# Designing a minibinder against an OmpA domain protein

The target was an OmpA domain protein transmembrane region-containing protein from Ferrimonas balearica. The site lay mainly along its beta strands, where aromatic and aliphatic side chains mixed with polar ones, and extended to helical segments near its N-terminus.

Target sequence: MRTLFAITLLVFTASTQASWLEGKMMGVHVGQISYDTDGLYDDYRFDDRASSWGLYTAAPVNDWLDLEVHYNYLGGYEIKDSVFHYWKDRFHSLTTTARFHTHLTPQWSIYARAGFGVVLLDQQAIIWEGGSRLDTASGGGDIHLGAGLAWQFHSKLALTLDYQLHSFLMESGYSDYLQTLSGFNAGLRYTF

The starting design was a helical minibinder of 86 residues: DDEEAKKILKLFIIMAKIYLEMFEKFLEESKDDDDDDDKKKLFKLMIEAFFDAYFIIIILFGGDDDEEVKEAKELYKKFLELVEKR

A model of the two together, with the target as the first chain:
Amino acid sequence: MRTLFAITLLVFTASTQASWLEGKMMGVHVGQISYDTDGLYDDYRFDDRASSWGLYTAAPVNDWLDLEVHYNYLGGYEIKDSVFHYWKDRFHSLTTTARFHTHLTPQWSIYARAGFGVVLLDQQAIIWEGGSRLDTASGGGDIHLGAGLAWQFHSKLALTLDYQLHSFLMESGYSDYLQTLSGFNAGLRYTF
Amino acid sequence: DDEEAKKILKLFIIMAKIYLEMFEKFLEESKDDDDDDDKKKLFKLMIEAFFDAYFIIIILFGGDDDEEVKEAKELYKKFLELVEKR
Repeated sequence: MRTLFAITLLVFTASTQASWLEGKMMGVHVGQISYDTDGLYDDYRFDDRASSWGLYTAAPVNDWLDLEVHYNYLGGYEIKDSVFHYWKDRFHSLTTTARFHTHLTPQWSIYARAGFGVVLLDQQAIIWEGGSRLDTASGGGDIHLGAGLAWQFHSKLALTLDYQLHSFLMESGYSDYLQTLSGFNAGLRYTF
Repeated sequence: DDEEAKKILKLFIIMAKIYLEMFEKFLEESKDDDDDDDKKKLFKLMIEAFFDAYFIIIILFGGDDDEEVKEAKELYKKFLELVEKR
């Protein structure tokens, strides 16, 4: 929470002094994502939905193309009971995307985005009853896709609604695996 | 929360290393010709957009003296040197 406040304050302060931000954009979004677990946790109590949020910056290239940098917190899920008495995953994603957009009216636009980046997974596990907590981190590539619409209700502000999909190519000690997450976002975009 | 903020910084450092390696190769390959400007222009814009966001991250963490913040600042210096080199 202090980190989000500090980010907001510094961006606000910089925006009053920065000509290099002219025409660029920043946005925030919140949403819900769903996990594809491939049946790995069929016998456990499992929440396959989580809250997500993200921040992004964007720079226009031309009238139909923006380049964006997205940080996404893509929720965590946890499992209790059975052989793995506790298991919790959290995903952190940073991607660079191209956003293709077109206006239906002066205020309404539709868009699609595609890009790639990296993901970090933090895991916490207690494998044995009475065992020690194990904290591990792993990483991989992230393919980021999205599509949605934007409503420019003010000269500098737009509301967005989109659907995002992330495909993680994760590396483990034994094998690589594919994890897919998808869900809806509602967001707010500011143009400098 | 300091731990989550450090995750954001770690992600930016990882991507900066990847993008700097790509940018160095791009600059070496571009020394010998001036053609194919549209693809090369878009690639430069992508790298610049990333390091604009990266600069914001450096400002947010710039008061810290830990090793990750030092590394992040050194990577940004390297980016600036590569830009000036061309």

All structures and binding outcomes described here were computed rather than measured. Each candidate carried one substitution in the binder and was compared with the working design, the best found up to that point.

## 1. Candidate F50L

F50L, in the binder's second helix, lowered predicted affinity. Phe50 had only grazed the target's Val69, Leu94 and Thr96, and leucine no longer reached the threonine. Elsewhere, binder Tyr19 gained packing against target Thr96, while binder Leu42 lost target Leu67. The larger ring may have filled this space better. Phenylalanine stayed.

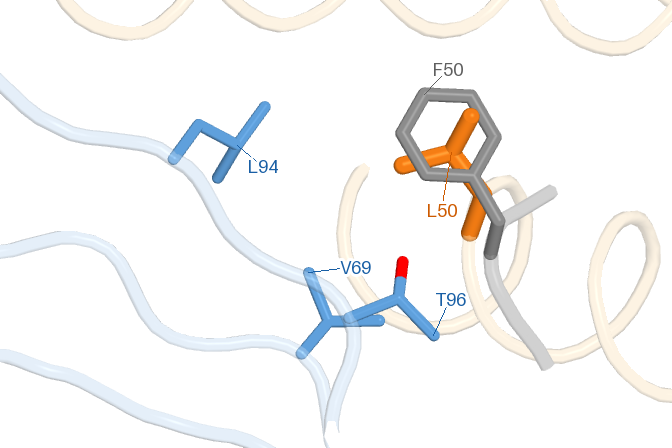
F50L beside target Val69, Leu94 and Thr96, with the old side chain gray, the new one orange and target residues blue. The close-ups each come from a single predicted structure, whose polar contacts are dashed; the text goes by what most predictions agree on, which may be fewer bonds.

## 2. Candidate F12E

With F12E, in the first helix, predicted affinity fell sharply. Phe12 had rested on the target's Val69 and Leu94, whereas the candidate could not be placed reliably. A carboxylate is costly to bury against hydrocarbon, which probably explained the loss.

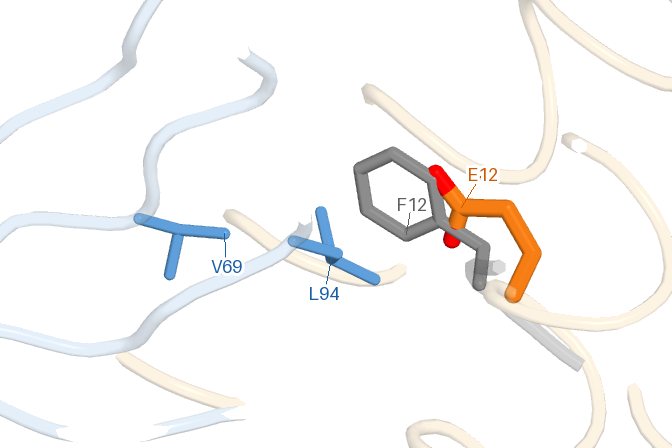
F12E near target Val69 and Leu94.

## 3. Candidate M15Q

M15Q underperformed in silico. Met15, in the first helix, had lain against the target's Leu94, Gly117 and Val118, which glutamine merely brushed. Although similar in length, the polar amide seemed less suited to this nonpolar patch. New packing between binder Tyr19 and target Thr96 did not compensate.

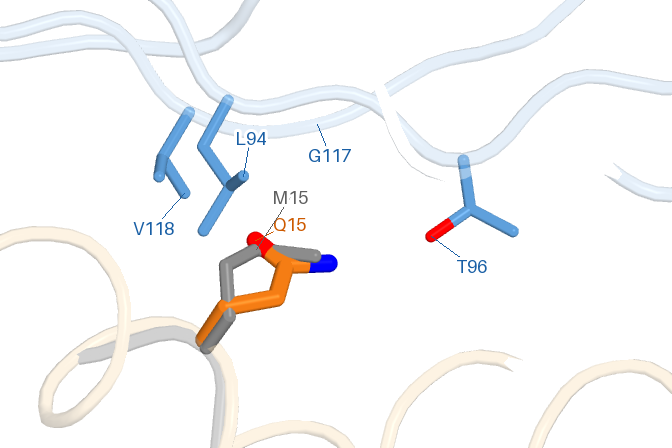
M15Q with target Leu94, Thr96, Gly117 and Val118.

## 4. Candidate F50D

F50D caused a large fall in predicted affinity. The ring's light contacts with target Val69, Leu94 and Thr96 gave way to an uncertain binding arrangement. Together with the leucine result, this suggested that shrinking the side chain hurt, and that making it charged as well hurt more.

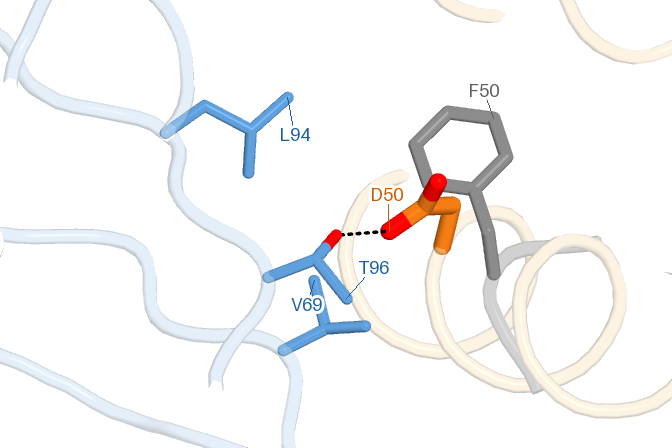
F50D beside target Val69, Leu94 and Thr96.

## 5. Candidate D1E

D1E left predicted affinity essentially unchanged. Asp1, at the binder's N-terminus, had skimmed the target's Met1, Arg2 and Thr3, and glutamate made no lasting contact. These fringe interactions apparently mattered little, and the starting sequence remained the working design.

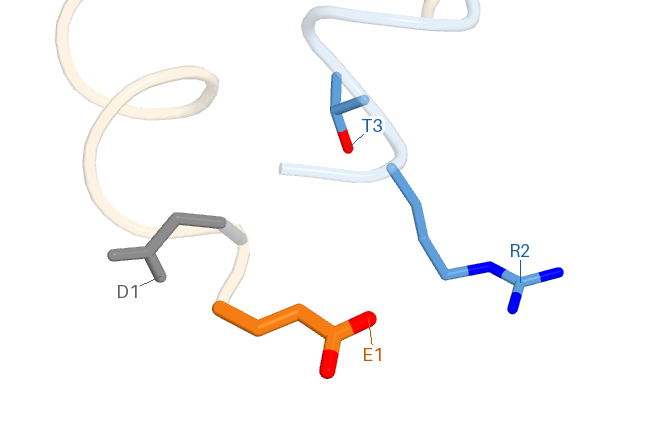
D1E near target Arg2 and Thr3.

## 6. Candidate D52N

The D52N candidate underperformed badly in silico. Asp52, in the second helix, had packed against the target's Trp20 and formed a salt bridge with its Lys24. With asparagine, no dependable complex emerged. Because the two side chains are nearly the same shape, the missing charge was the likely cause.

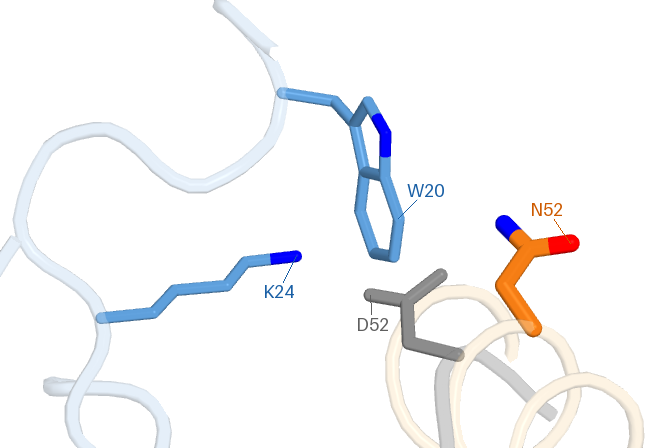
D52N with target Trp20 and Lys24, the candidate laid onto the earlier design's pose.

## 7. Candidate I8A

I8A lowered predicted affinity steeply. Ile8, in the first helix, had leaned on the target's Tyr71, and the alanine candidate found no convincing position. A methyl group was presumably too small to preserve that packing.

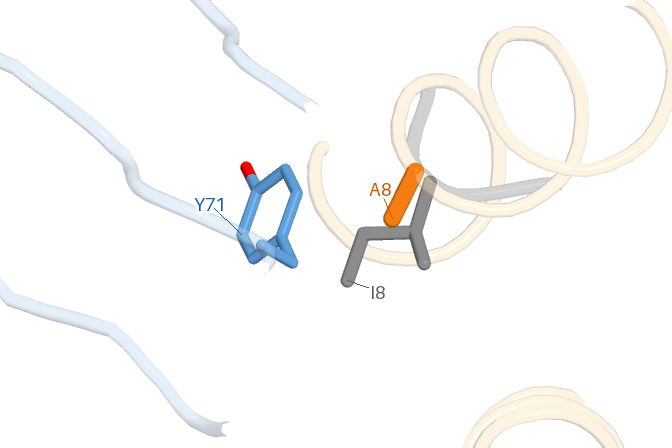
I8A next to target Tyr71.

## 8. Candidate E4Q

E4Q outperformed the working design in silico. Glu4, early in the first helix, had lacked a stable partner. Glutamine packed against the target's Trp53 and hydrogen-bonded to its Tyr71 and His92. A neutral amide can both donate and accept hydrogen bonds, and probably settled among these rings more easily than a carboxylate. The gain came despite binder Glu3 now lying near the like-charged target Asp122. This candidate became the working design.

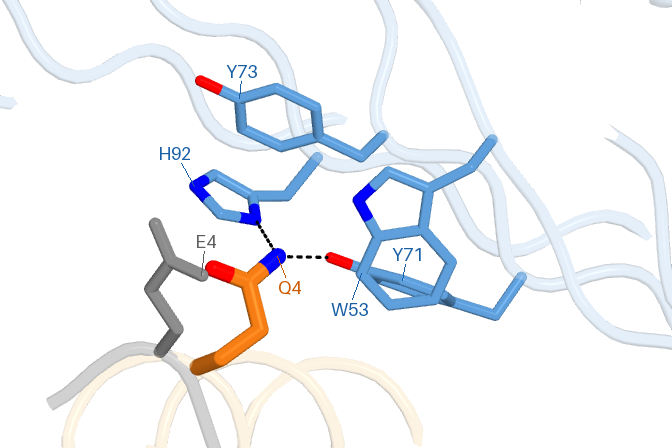
E4Q among target Trp53, Tyr71, Tyr73 and His92.

## 9. Candidate I8V

Predicted affinity fell with I8V. Valine still packed against the target's Tyr71, but binder Gln4 lost its hydrogen bond to target His92. Removing a single carbon may have altered how the helix sat, disturbing a contact one turn away.

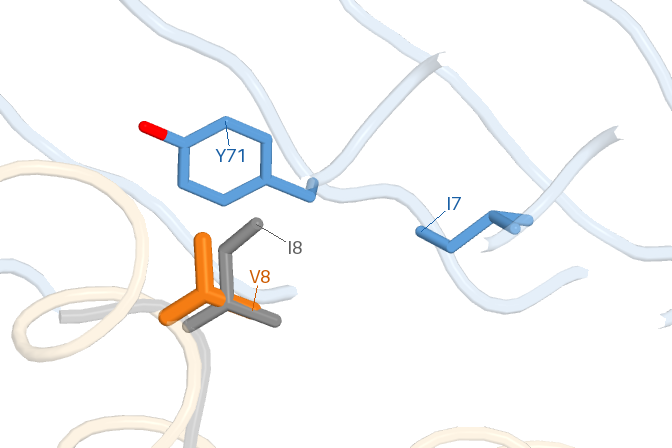
I8V with target Ile7 and Tyr71.

## 10. Candidate I8L

I8L underperformed by a wide margin in silico. Where isoleucine had packed against target Tyr71, its isomer yielded no trustworthy arrangement. Shape therefore seemed to matter alongside size, since valine, which shares isoleucine's branch at the beta carbon, had cost less than either alanine or leucine. Ile8 was retained.

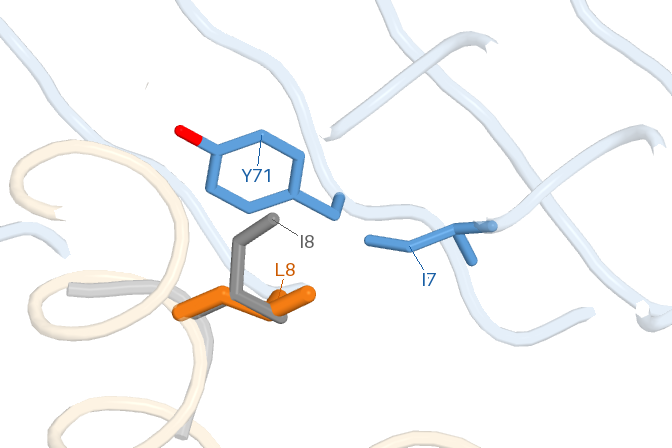
I8L with target Ile7 and Tyr71.

## 11. Candidate L42Q

L42Q, in the second helix, brought a steep fall in predicted affinity. Leu42 had packed against the target's Leu67, but the glutamine candidate's placement was uncertain. An amide there would probably give up hydrogen bonds to water without finding replacements.

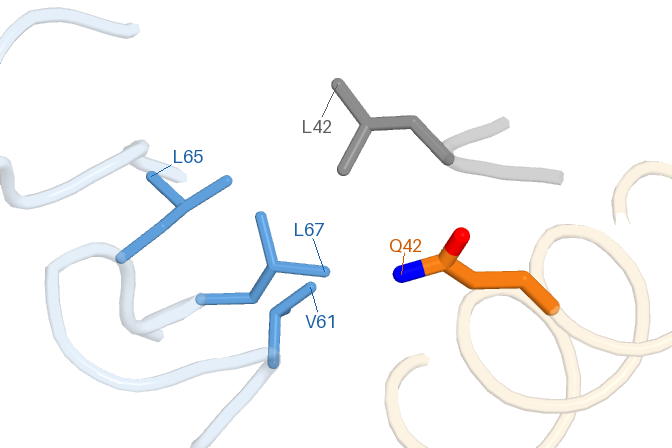
L42Q near target Val61, Leu65 and Leu67, the candidate laid onto the earlier design's pose.

## 12. Candidate A53L

With A53L, in the second helix, predicted affinity rose substantially. Alanine had packed only against the target's Val69, whereas leucine also reached Leu55, Tyr56, Thr57 and His70, apparently filling space left open over the strands.

The binder shifted too. Its Glu3 left the vicinity of target Asp122 and formed a salt bridge with target Arg133. Its Gln4 gave up target Trp53 and Tyr71, gaining packing against Arg90 and a hydrogen bond to Asp122. The benefit may thus have reflected both local packing and the new pose. The working design now carried E4Q and A53L.

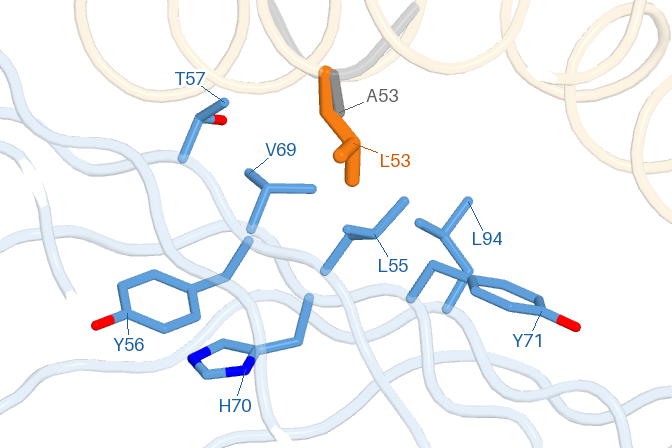
A53L with target Leu55, Tyr56, Thr57, Val69, His70, Tyr71 and Leu94, the old binder laid onto the new pose.

## 13. Candidate G63D

G63D underperformed in silico. Gly63, in a binder loop, had made only glancing contact with the target's Arg2, and aspartate found no consistent partner. The contacts did not explain the decline, although the loop may have needed glycine's backbone freedom.

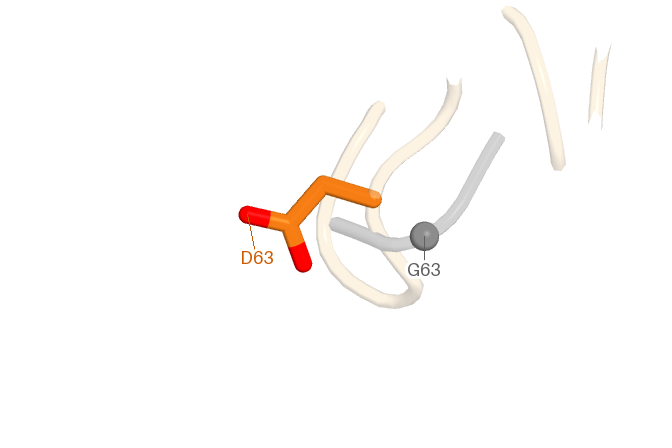
G63D, with the old binder laid onto the new pose and no target residue close enough to draw.

## 14. Candidate F79R

Predicted affinity dropped sharply with F79R, in the third helix. Phe79 had packed against the target's Trp20, while arginine held no stable contact. Binder Ile8, Ala49 and Phe50 also lost their packing against target Trp53, Val69 and Leu94, respectively. New contacts from binder Leu11, Met15 and Tyr19 to target Leu94, Val118 and Thr96 did not make up the difference. The aromatic contact may have helped seat the whole binder.

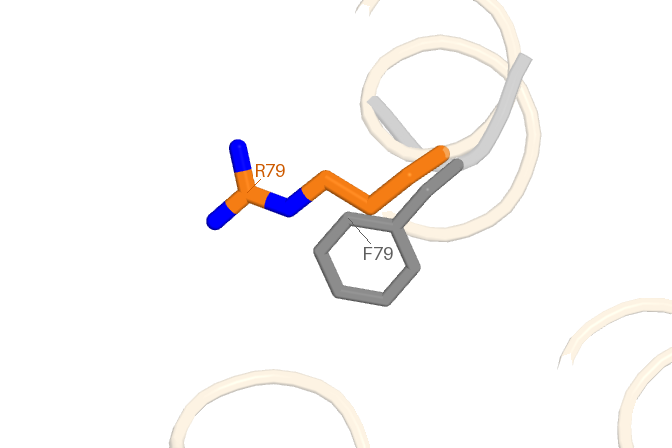
F79R, with the old binder laid onto the new pose and no target residue near enough to show.

## 15. Candidate E48M

E48M greatly underperformed in silico. Glu48, in the second helix, had packed against the target's Trp20 and paired with its Lys24. Methionine could offer packing but no salt bridge, and no reliable complex resulted. As at binder position 52, the charge appeared important.

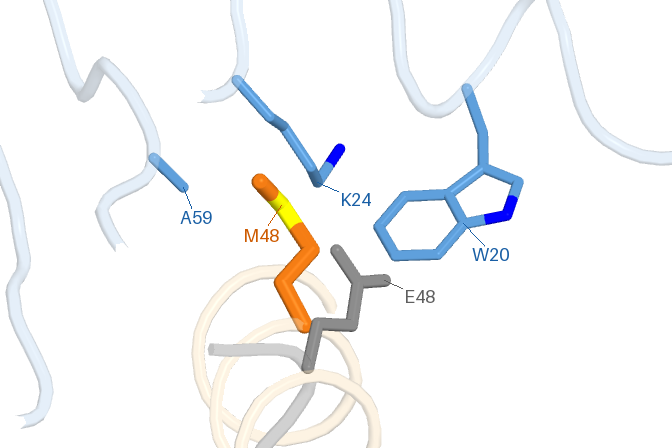
E48M with target Trp20, Lys24 and Ala59.

## 16. Candidate L45Q

L45Q lowered predicted affinity. Leu45, in the second helix, had covered the target's Ala59 and Val61. Glutamine instead hydrogen-bonded to the backbone of target Pro60, and binder Phe79 lost target Trp20. The new bond seemed a poor trade for the nonpolar packing.

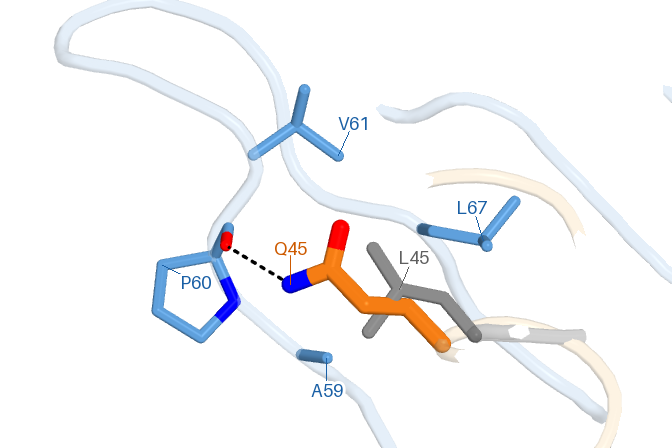
L45Q with target Ala59, Pro60, Val61 and Leu67.

## 17. Candidate E48W

With E48W, predicted affinity fell far below that of the working design. Glutamate's contacts with target Trp20 and Lys24 gave way to an unresolved binding arrangement. Neither a flexible methionine nor a large aromatic ring had replaced the acid successfully, pointing again to the salt bridge.

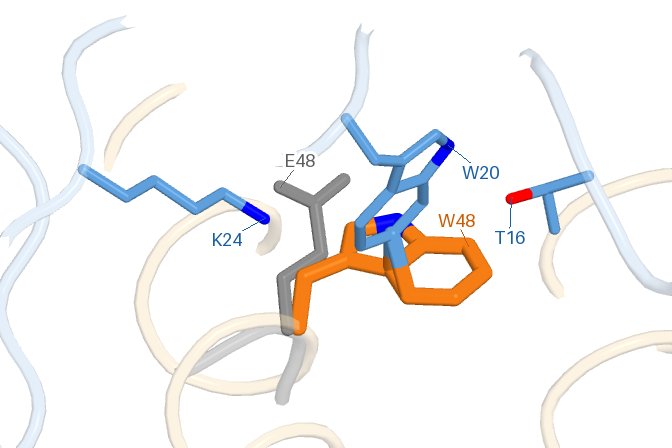
E48W near target Thr16, Trp20 and Lys24.

## 18. Candidate A49N

A49N performed about as well as the working design in silico. Ala49, in the second helix, had packed against target Val69 and hydrogen-bonded through its backbone to target Thr57. Asparagine kept both interactions, packed against the target's Thr57 and Ala58, and added hydrogen bonds to Thr57 and to the backbone of Thr57, Ala58 and Leu67. The cost of stripping water from the amide may have cancelled these gains, and alanine stayed.

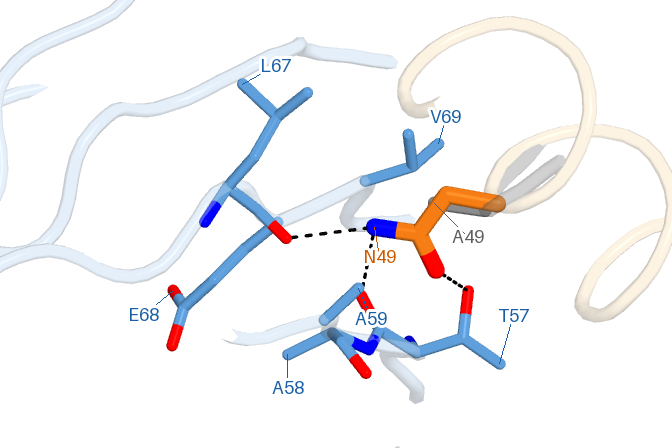
A49N with target Thr57, Ala58, Ala59, Leu67, Glu68 and Val69.

## The final design

The best design combined E4Q and A53L. It far outperformed the starting design in silico, and its interface was predicted with confidence.

Final sequence: DDEQAKKILKLFIIMAKIYLEMFEKFLEESKDDDDDDDKKKLFKLMIEAFFDLYFIIIILFGGDDDEEVKEAKELYKKFLELVEKR

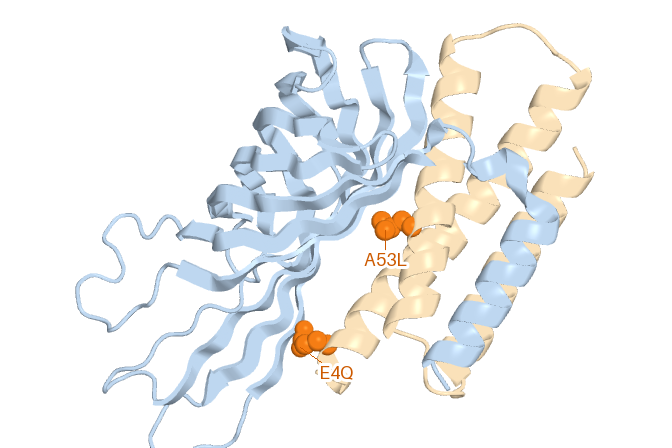
The final complex, with the target pale blue, the binder pale orange and the side chains that differ from the start as orange spheres.

## What this target wanted from a binder

The predictions favored a nonpolar center fitted closely to the strands. On the binder's second helix, this meant leucine at 53 over target Leu55, Thr57 and Val69, phenylalanine at 50 over Val69 and Leu94, and leucines at 42 and 45 near Val61. On the first helix, it meant isoleucine at 8 against the target's Trp53, Tyr71 and His92, with phenylalanine at 12 and methionine at 15 against Leu94. Binder Phe79 supplied an aromatic partner for target Trp20.

Polar groups were favored where they had suitable partners: acids at binder positions 48 and 52 for target Lys24, and a neutral amide at 4 for target His92 and Asp122. Glycine was preferred to aspartate at binder position 63.

The predictions argued against removing either acid, putting charges or amides in place of the larger nonpolar side chains, and shrinking or reshaping binder Ile8. Extra hydrogen bonds alone, as at binder positions 45 and 49, brought no rise in predicted affinity.